The target is the uncharacterized protein BU122 from Buchnera aphidicola subsp. Acyrthosiphon pisum.

Target sequence: MNKNEVKTYLLKKNTFQNISITKDAIEQILFLINLNSDNIGIRLSIKKSGCAGFRYSMKLLKASELKKEKDEKEVSFFYQNILIYIYSKDIPFLEGIRIDFVKNNINKIFKFYNTKLEKFCGCGESFSIN

Starting nanobody, numbered sequentially along its chain: EVQLLESGGGLVQPGGSLRLSCAASGFTSSVVFESWVRQAPGKGPEWVSGINLTTGRTYYAASVKGRFTISRDNSKNTLYLQMNSLRAEDTAVYYCARYTEGQIRGFDDPRGQGTLVTVSS

The two are predicted to dock like this:
């Protein structure tokens, strides 16, 4: 019956609280990861935007990219079979994130919410933090 | 708590082989991913290989793909790395890491003692 229940995980140790990814989003992310055997997971990040200052960004992460050492500090964790990498500097902006995947007649898009922020931009679009 | 013990390192000639082991105490039902990370002298850590314990998918850094094989023995709660066709650039201390659901791991997280692999003619 209800296959779209939202699961909220409380991440233990260091920083992430109340992260959640809906079942529809999990399925879509895993589908995208499985399109190429080199895809190991996703990177979540915050980017400057011309819209309202920030936007969420989600990119597929290739195992070959992990070999290229970056001096930036990173953390990683598993969420329902999804390996997620984030830069340590982005953690305060990603706390409270909720990721959904919405399908309608024309659009199949990821939407990003943050319960701790006053304003959202969906689909990785910019949002304001105040 | 959970302890990871790496072993199997040593001195080997180029082209040689070694098999590394990572024994872990404790529960396996909460572990969802395991990986090997190495650190060469004077360099930062480098991710080498990983295995998803739920799906069985394996992953390799480009530098080791085709030469290294990650595997796991669930009955012994032990992770392995078979290293073939070793090269001088594979010289490093090798560490294993485990992920439980929701556990955050940093690049600077404490590791076990590791096991030293030296590839030298």
């Amino acid at each position: 019956m209800n296959k779209n229940e939202v699961k909220t995980y409380l991440l233990k140790k260091n920083t992430f609280q109340n992260i959640s990814i809906t079942k529809d989003a999990i399925e879509q992310i895993l589908f995208l990861i499985n399109l190429n055997s080199d895809n190991i997971g996703i990177r979540l990040s915050i980017k400057k935007s011309g819209c309202a200052g920030f936007r969420y960004s989600m990119k597929l992460l290739k195992a070959s990219e992990l070999k290229k050492e970056k001096d930036e500090k990173e953390v990683s964790f598993f969420y329902q079979n999804i390996l997620i990498y984030i830069y340590s500097k982005d953690i305060p902006f990603l706390e409270g994130i909720r990721i959904d995947f919405v399908k309608n007649n024309i659009n199949k898009i990821f939407k990003f919410y943050n319960t701790k922020l006053e304003k959202f931009c969906g689909c990785g679009e910019s949002f304001s933090i105040n | 708590e959970v302890q990871l013990l790496e072993s199997g390192g040593g001195l080997v000639q180029p082209g040689g082989s070694l098999r590394l082991s990572c024994a872990a105490s404790g529960f396996t039902s909460s572990v969802v991913f395991e990986s090997w990370v190495r650190q060469a002298p004077g360099k930062g850590p480098e991710w080498v290989s990983g295995i998803n314990l739920t799906t069985g998918r394996t992953y390799y850094a480009a530098s080791v793909k085709g030469r290294f094989t990650i595997s796991r023995d669930n009955s012994k709660n032990t992770l392995y790395l078979q290293m073939n066709s070793l090269r001088a650039e594979d010289t490093a201390v090798y560490y294993c890491a485990r992920y439980t659901e929701g556990q955050i791991r940093g690049f600077d997280d404490p590791r076990g003692q590791g096991t030293l692999v030296t590839v030298s003619s």

Every structure and every verdict on binding here is a computed prediction, not a measurement.

## Variant 1: a hydroxyl in CDR1

We begin with F33→Y, which is predicted to destabilize the complex severely. The nanobody's F33 rests against target F78, and with tyrosine there, no reliable binding arrangement emerges. That leaves no contacts to explain why one hydroxyl costs so much. The starting sequence remains our working design.

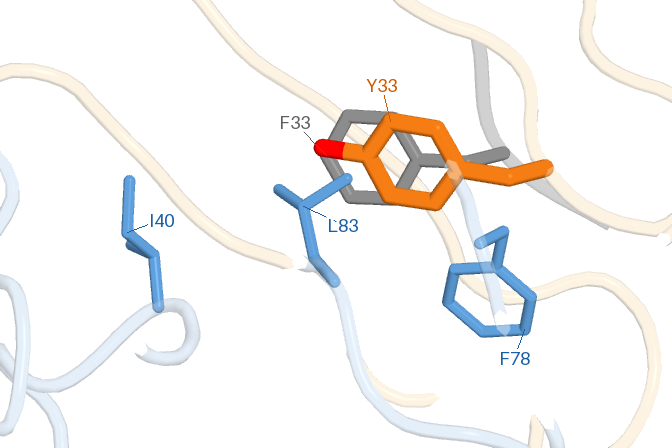
F33→Y is shown with the old side chain in gray, the new one in orange, and target I40, F78 and L83 in blue. Here and below, any dashes link polar atoms that lie close in one sampled model; the text follows the consensus of the predictions, so the two can differ.

## Variant 2: a branched side chain in CDR3

R105→I is computed to be slightly favorable. Both residues make a backbone-to-backbone hydrogen bond with S76, on a target strand. Nearby, binder F107 gains packing against target E74, and binder D108 against target K73. Isoleucine branches at its beta carbon and favors an extended backbone, so it may steady this strand pairing. We carry it forward.

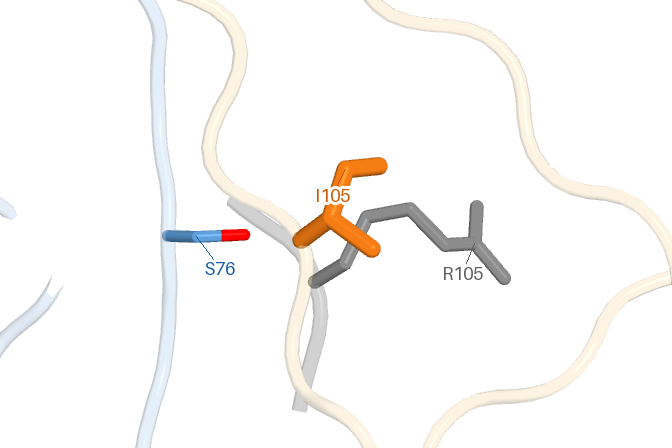
R105→I is shown beside target S76.

## Variant 3: positions 33 and 105

F33→Y/I105→V performs about like the working design in silico. Binder Y33 keeps target F78 and trades I40 for L83, while binder V105 preserves the pairing with target S76. Binder E1 gains a salt bridge to target K12, but binder F107 lets go of target E74. These changes may cancel, and we keep neither mutation. Notice, though, that tyrosine at 33 is tolerated in this setting.

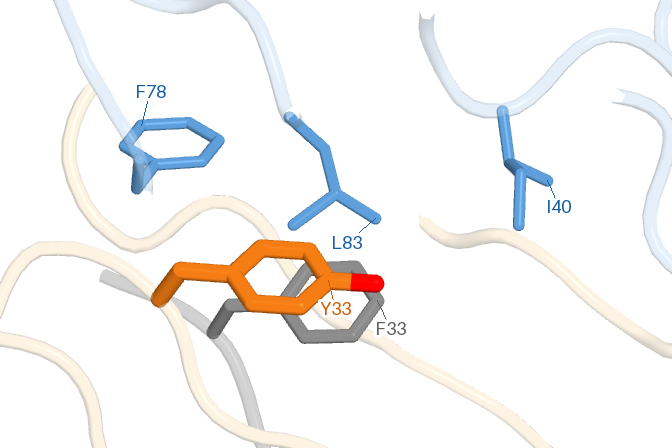
F33→Y appears with target I40, F78 and L83.

## Variant 4: reshaping CDR1 and CDR3

V32→A/F33→Y/I104→L/G106→Y underperforms in silico. Both CDR1 positions still touch target F78. Binder L104 leaves target L11 for N14, T15 and F16, and binder Y106 leans on target V75. The nanobody shifts, however: its framework W47 loses target I40 and A63, and its Y99 loses a hydrogen bond to target S76. Those losses may outweigh the new packing, though we cannot blame any one mutation.

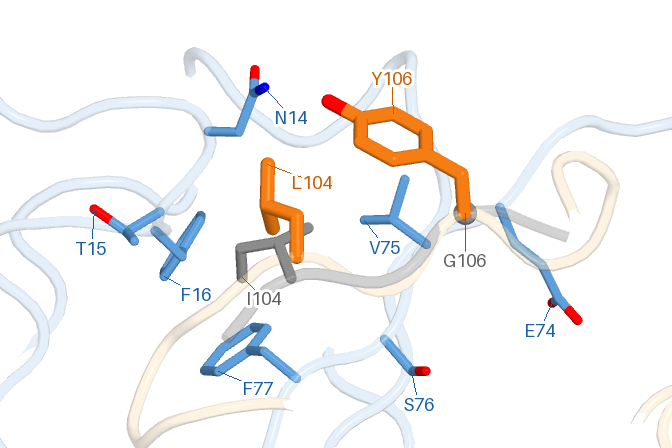
I104→L/G106→Y is shown with target N14 to F16 and E74 to F77.

## Variant 5: position 32 and the middle of CDR3

V32→L/I104→E/I105→V/G106→Y is computed to be highly unfavorable, and the nanobody finds no convincing placement. In the working design, I104 sits against target L11, V75 and F77. Putting a carboxylate among such oily side chains is usually costly, so the glutamate is a plausible suspect, but it is not tested alone.

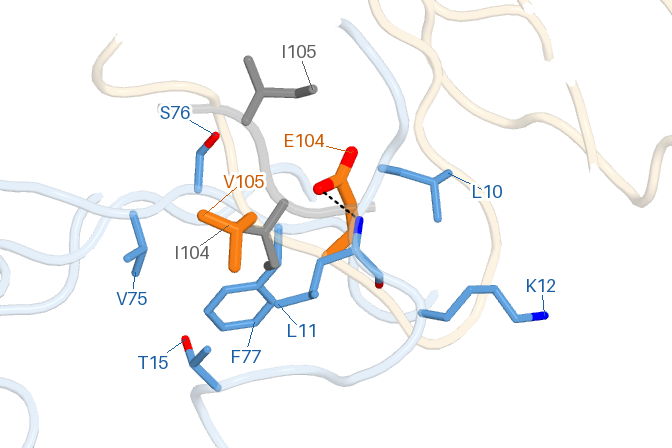
I104→E/I105→V is drawn with target residues including L11, V75, S76 and F77.

## Variant 6: positions 33 and 108

Next comes F33→I/D108→Q, which underperforms badly in silico. It removes the binder ring that meets target I40 and F78, along with the charge that pairs with target K73. Either loss could matter, and the modeled complex is too uncertain to separate them.

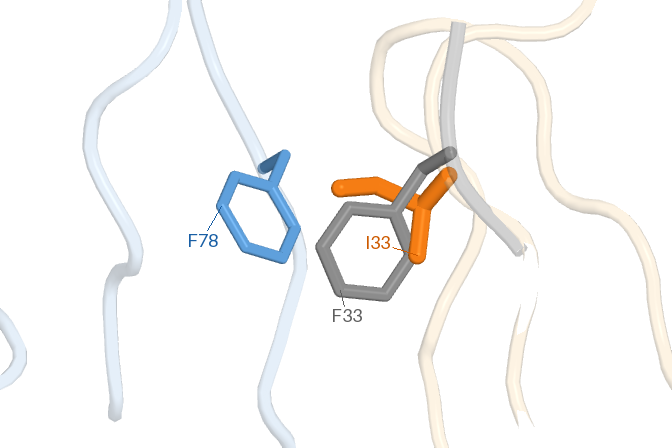
F33→I is shown near target F78, with the old binder overlaid on the new pose.

## Variant 7: valine at 107

F107→V is predicted to destabilize the complex. Binder F107 pairs its backbone with target E74 and packs against E74 and Y85, whereas valine only grazes target N14 and V75. Binder Y99 also loses its hold on target S76. In this setting, the ring seems to help keep CDR3 aligned along the target strand.

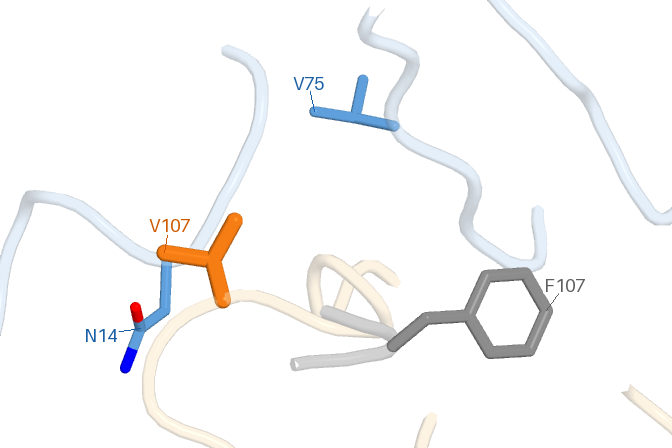
F107→V appears with target N14 and V75, the old binder superimposed on the new pose.

## Variant 8: tyrosines in, acids out

T28→Y/E101→V/G106→Y/D108→S is computed to be strongly unfavorable. Binder T28 and G106 have little contact to lose. Binder E101, however, lies against target Y79 and hydrogen-bonds to the backbone of Q80, and binder D108 forms the salt bridge to target K73. Losing these acids may be the problem, but there is no dependable pose to check.

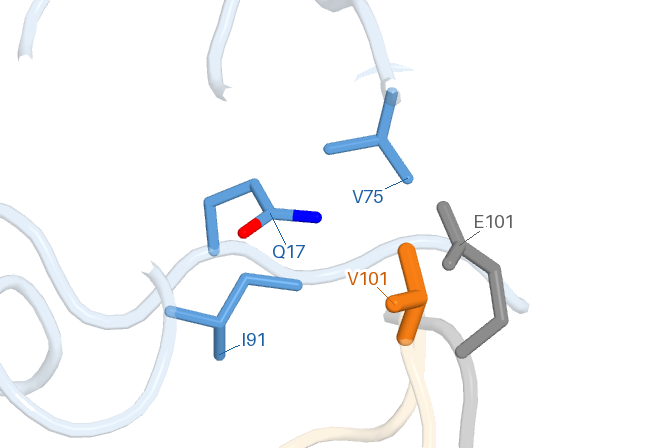
E101→V is shown with target Q17, V75 and I91, the old binder laid over the new pose.

## Variant 9: positions 101 and 107

With E101→V/F107→Y, the design again underperforms by a wide margin in silico, and its placement is unresolved. Valine cannot make the glutamate's hydrogen bond to target Q80, while tyrosine adds a hydroxyl to the ring facing target E74 and Y85. Two poor variants now share E101→V, which is suggestive without isolating it.

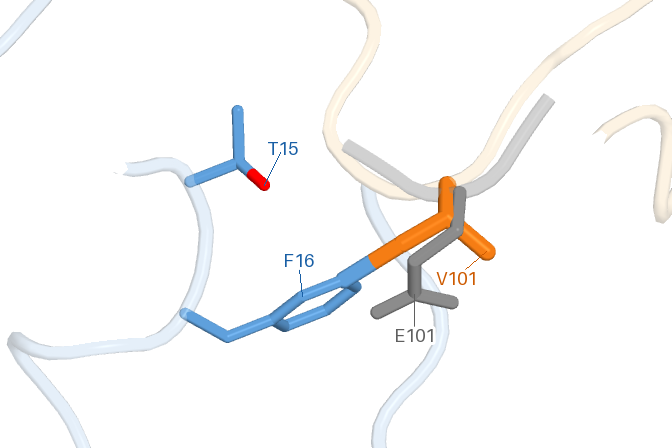
E101→V appears with target T15 and F16, the old binder overlaid on the new pose.

## Variant 10: a ring at 104

I104→Y alone is predicted to destabilize the complex greatly. The isoleucine fits against target L11, V75 and F77, and tyrosine yields no trustworthy pose. A reasonable inference is that this patch accommodates an aliphatic side chain more readily than a long ring with a polar tip.

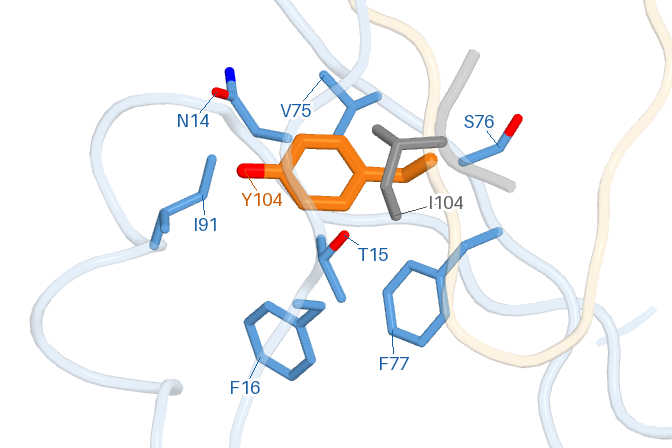
I104→Y is shown among target N14 to F16, V75 to F77, and I91.

## Variant 11: changes in all three loops

V32→W/R57→S/Y99→W/G106→W is computed to be very unfavorable. Binder R57 hydrogen-bonds to target N34 and the backbone of N36 and S37, a reach serine lacks. Binder Y99 hydrogen-bonds to target S76 and lies along S76 to F78, where added tryptophans could cause crowding. With no credible complex to inspect, both explanations remain guesses.

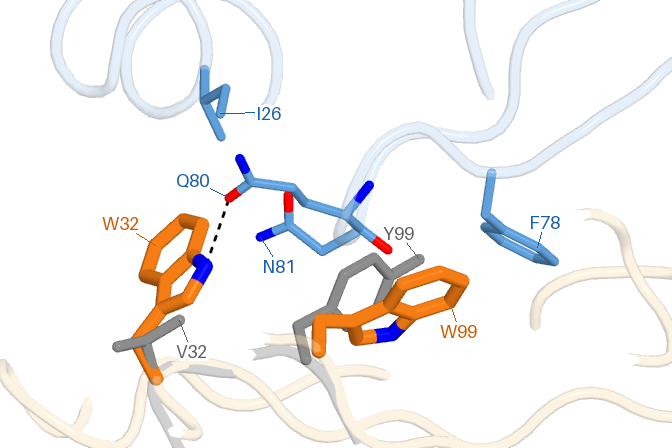
V32→W/Y99→W is drawn with target I26, F78, Q80 and N81, the old binder superimposed on the new pose.

## Variant 12: positions 54 and 107

T54→E/F107→P underperforms in silico. In CDR2, glutamate turns a faint touch on target N81 into a hydrogen bond. But proline, which has no backbone NH to donate, keeps none of binder F107's contacts with target E74 and Y85. The pose shifts, pulling binder V32 off target F78 and binder F33 and W47 off target I40. The new bond apparently cannot compensate.

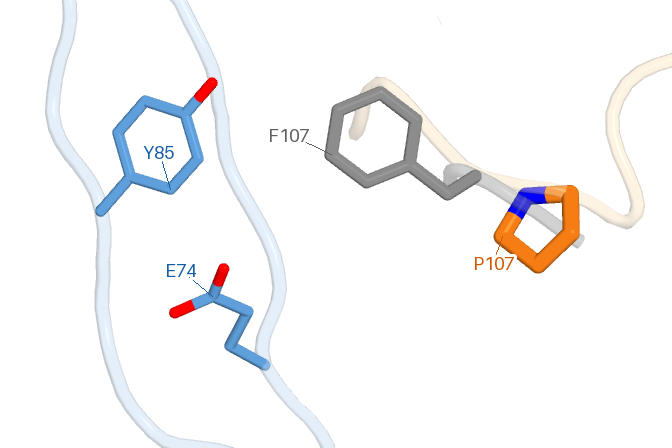
F107→P is shown with target E74 and Y85.

## Variant 13: positions 33 and 54

F33→Y/T54→N is predicted to stabilize the complex. Binder N54 hydrogen-bonds to target N81, which threonine only brushed, and binder Y33 keeps target F78 while giving up I40. The nanobody repositions: its Y59 reaches target F78 and its K65 forms a salt bridge with target D38, although its V32 and W47 lose packing.

Asparagine can both donate and accept hydrogen bonds, which may suit target N81, but the credit belongs to the pair of mutations. Both join R105→I in the working design.

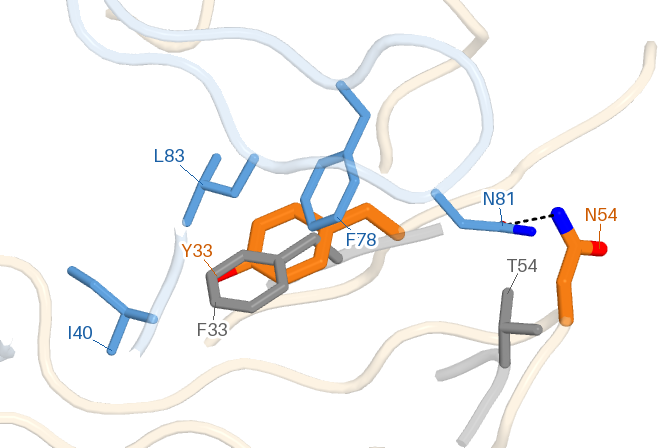
F33→Y/T54→N appears with target I40, F78, N81 and L83.

## Variant 14: revisiting 107

On this new background, F107→V is computed to be roughly neutral. Binder F107 now has no lasting target contact, so there is probably less to lose than in variant 7. Valine just skims target N14, binder D108 gains a hydrogen bond to that residue, and binder E46 loses a salt bridge to target K68. The working design stays as it is.

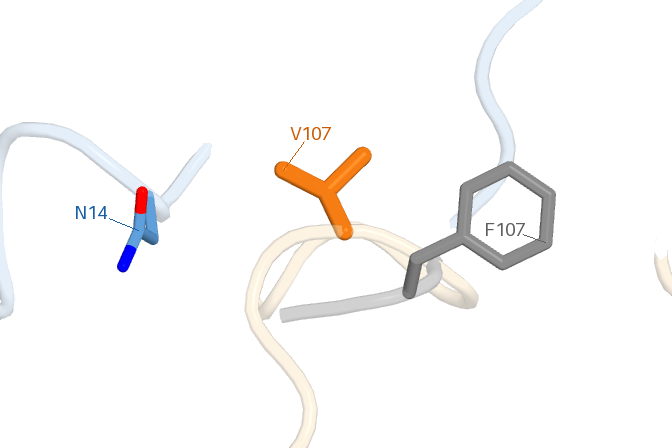
F107→V is shown near target N14.

## Variant 15: an amide at 108

D108→Q leaves predicted stability essentially unchanged. In the current pose, the aspartate has no steady partner on the target, so removing its charge breaks no salt bridge there. Glutamine settles against target K7, while binder N52 loses a hydrogen bond to target N81. We do not keep the mutation.

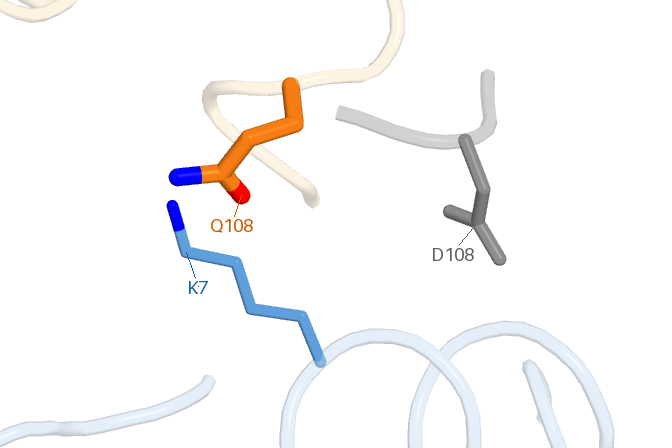
D108→Q appears beside target K7, with the old binder laid over the new pose.

## Variant 16: an acid at 103

Q103→E slightly underperforms in silico. The glutamine lightly touches target N14, T15, S76 and F77, and glutamate packs against T15. Elsewhere, binder E46 loses its salt bridge to target K68, and binder K43 comes close to that same positive charge. The small penalty may arise there, away from the mutation itself.

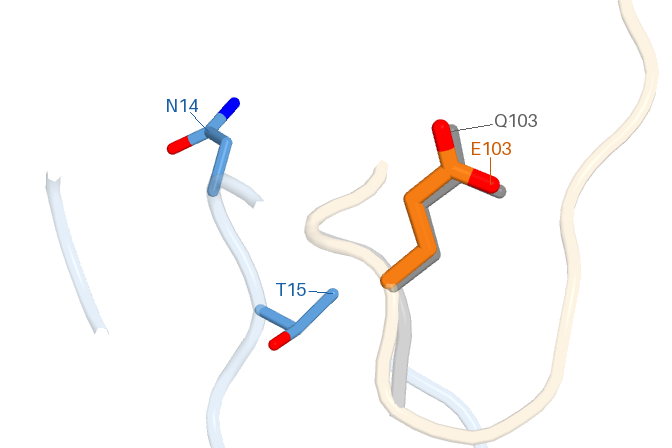
Q103→E is shown with target N14 and T15.

## Variant 17: position 30 and three sites in CDR3

S30→N/Q103→E/G106→P/F107→V outperforms the working design slightly in silico. Binder N30, like the serine before it, makes no steady contact, and binder E103 and P106 only graze the target. The pose shifts, and position 107 goes from disengaged to pairing its backbone with target E74 and packing against E74, V75 and Y85. Binder V32 regains target F78 and binder W47 regains target I40, while binder Y59 leaves target F78.

Proline may restrain the loop so that valine lies along the strand, something valine alone did not achieve, but no variant isolates that effect. We carry all four mutations forward.

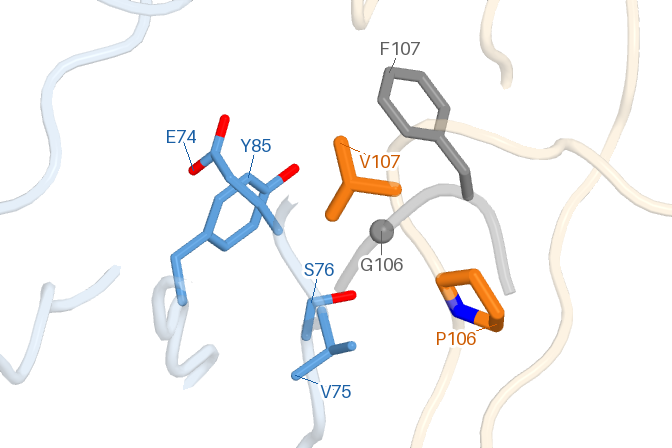
G106→P/F107→V is drawn with target E74, V75, S76 and Y85, the old binder overlaid on the new pose.

## Variant 18: positions 54 and 103

N54→H/E103→S is computed to be unfavorable. Histidine still touches target N81 but lacks the asparagine's hydrogen bond, and binder position 103 remains marginal. Binder R57 also loses packing against target N34, as does binder I104 against target F16. The missing hydrogen bond is a plausible cause, though the serine may contribute. We keep neither.

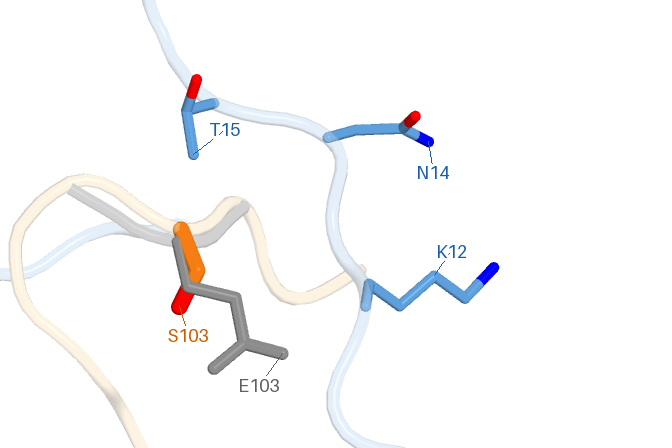
E103→S appears with target K12, N14 and T15, the old binder superimposed on the new pose.

## What the predictions favor

The best design is variant 17, which carries S30→N/F33→Y/T54→N/Q103→E/R105→I/G106→P/F107→V. It far outperforms the starting nanobody in silico, and its modeled interface is moderately confident.

Final sequence: EVQLLESGGGLVQPGGSLRLSCAASGFTSNVVYESWVRQAPGKGPEWVSGINLNTGRTYYAASVKGRFTISRDNSKNTLYLQMNSLRAEDTAVYYCARYTEGEIIPVDDPRGQGTLVTVSS

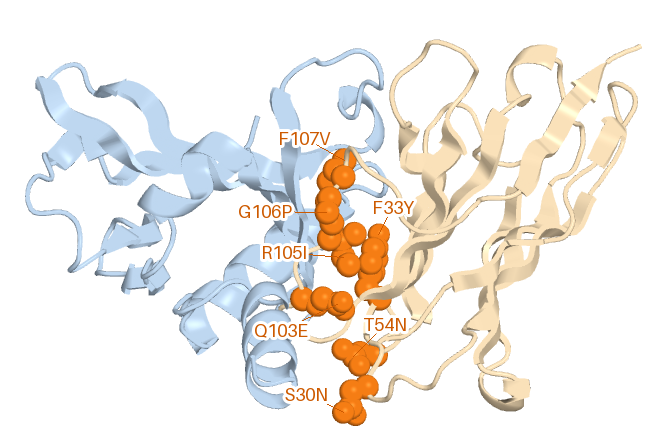
The final complex shows the target in pale blue and the binder in pale orange, with side chains that differ from the start as orange spheres.

So what does this target want? The predictions favor a CDR3 that runs along the target's strand, with binder G102, I105 and V107 pairing their backbones with target F78, S76 and E74, respectively. A beta-branched residue suits binder position 105, and an aliphatic one suits 104, beside target F16 and V75. Valine at 107 joins this pairing only in the company of other mutations. Alongside, binder Y99 supplies a ring and a hydrogen bond to target S76, and binder E101 reaches the backbone of target Q80.

Around that core, the favored design covers target F78 with V32, Y33 and N52, and sets its framework W47 against target I40, A63 and L66. The polar edge calls for hydrogen-bonding side chains in CDR2: asparagine at 54 for target N81, and arginine at 57 for target N34.

The predictions argue against tyrosine at binder position 104. Less certainly, because these mutations came in groups, they disfavor a charge at 104, valine at 101, proline at 107 and large aromatics at 106. They also favor judging each mutation in its current setting, since both F33→Y and F107→V fare differently as the rest of the nanobody changes.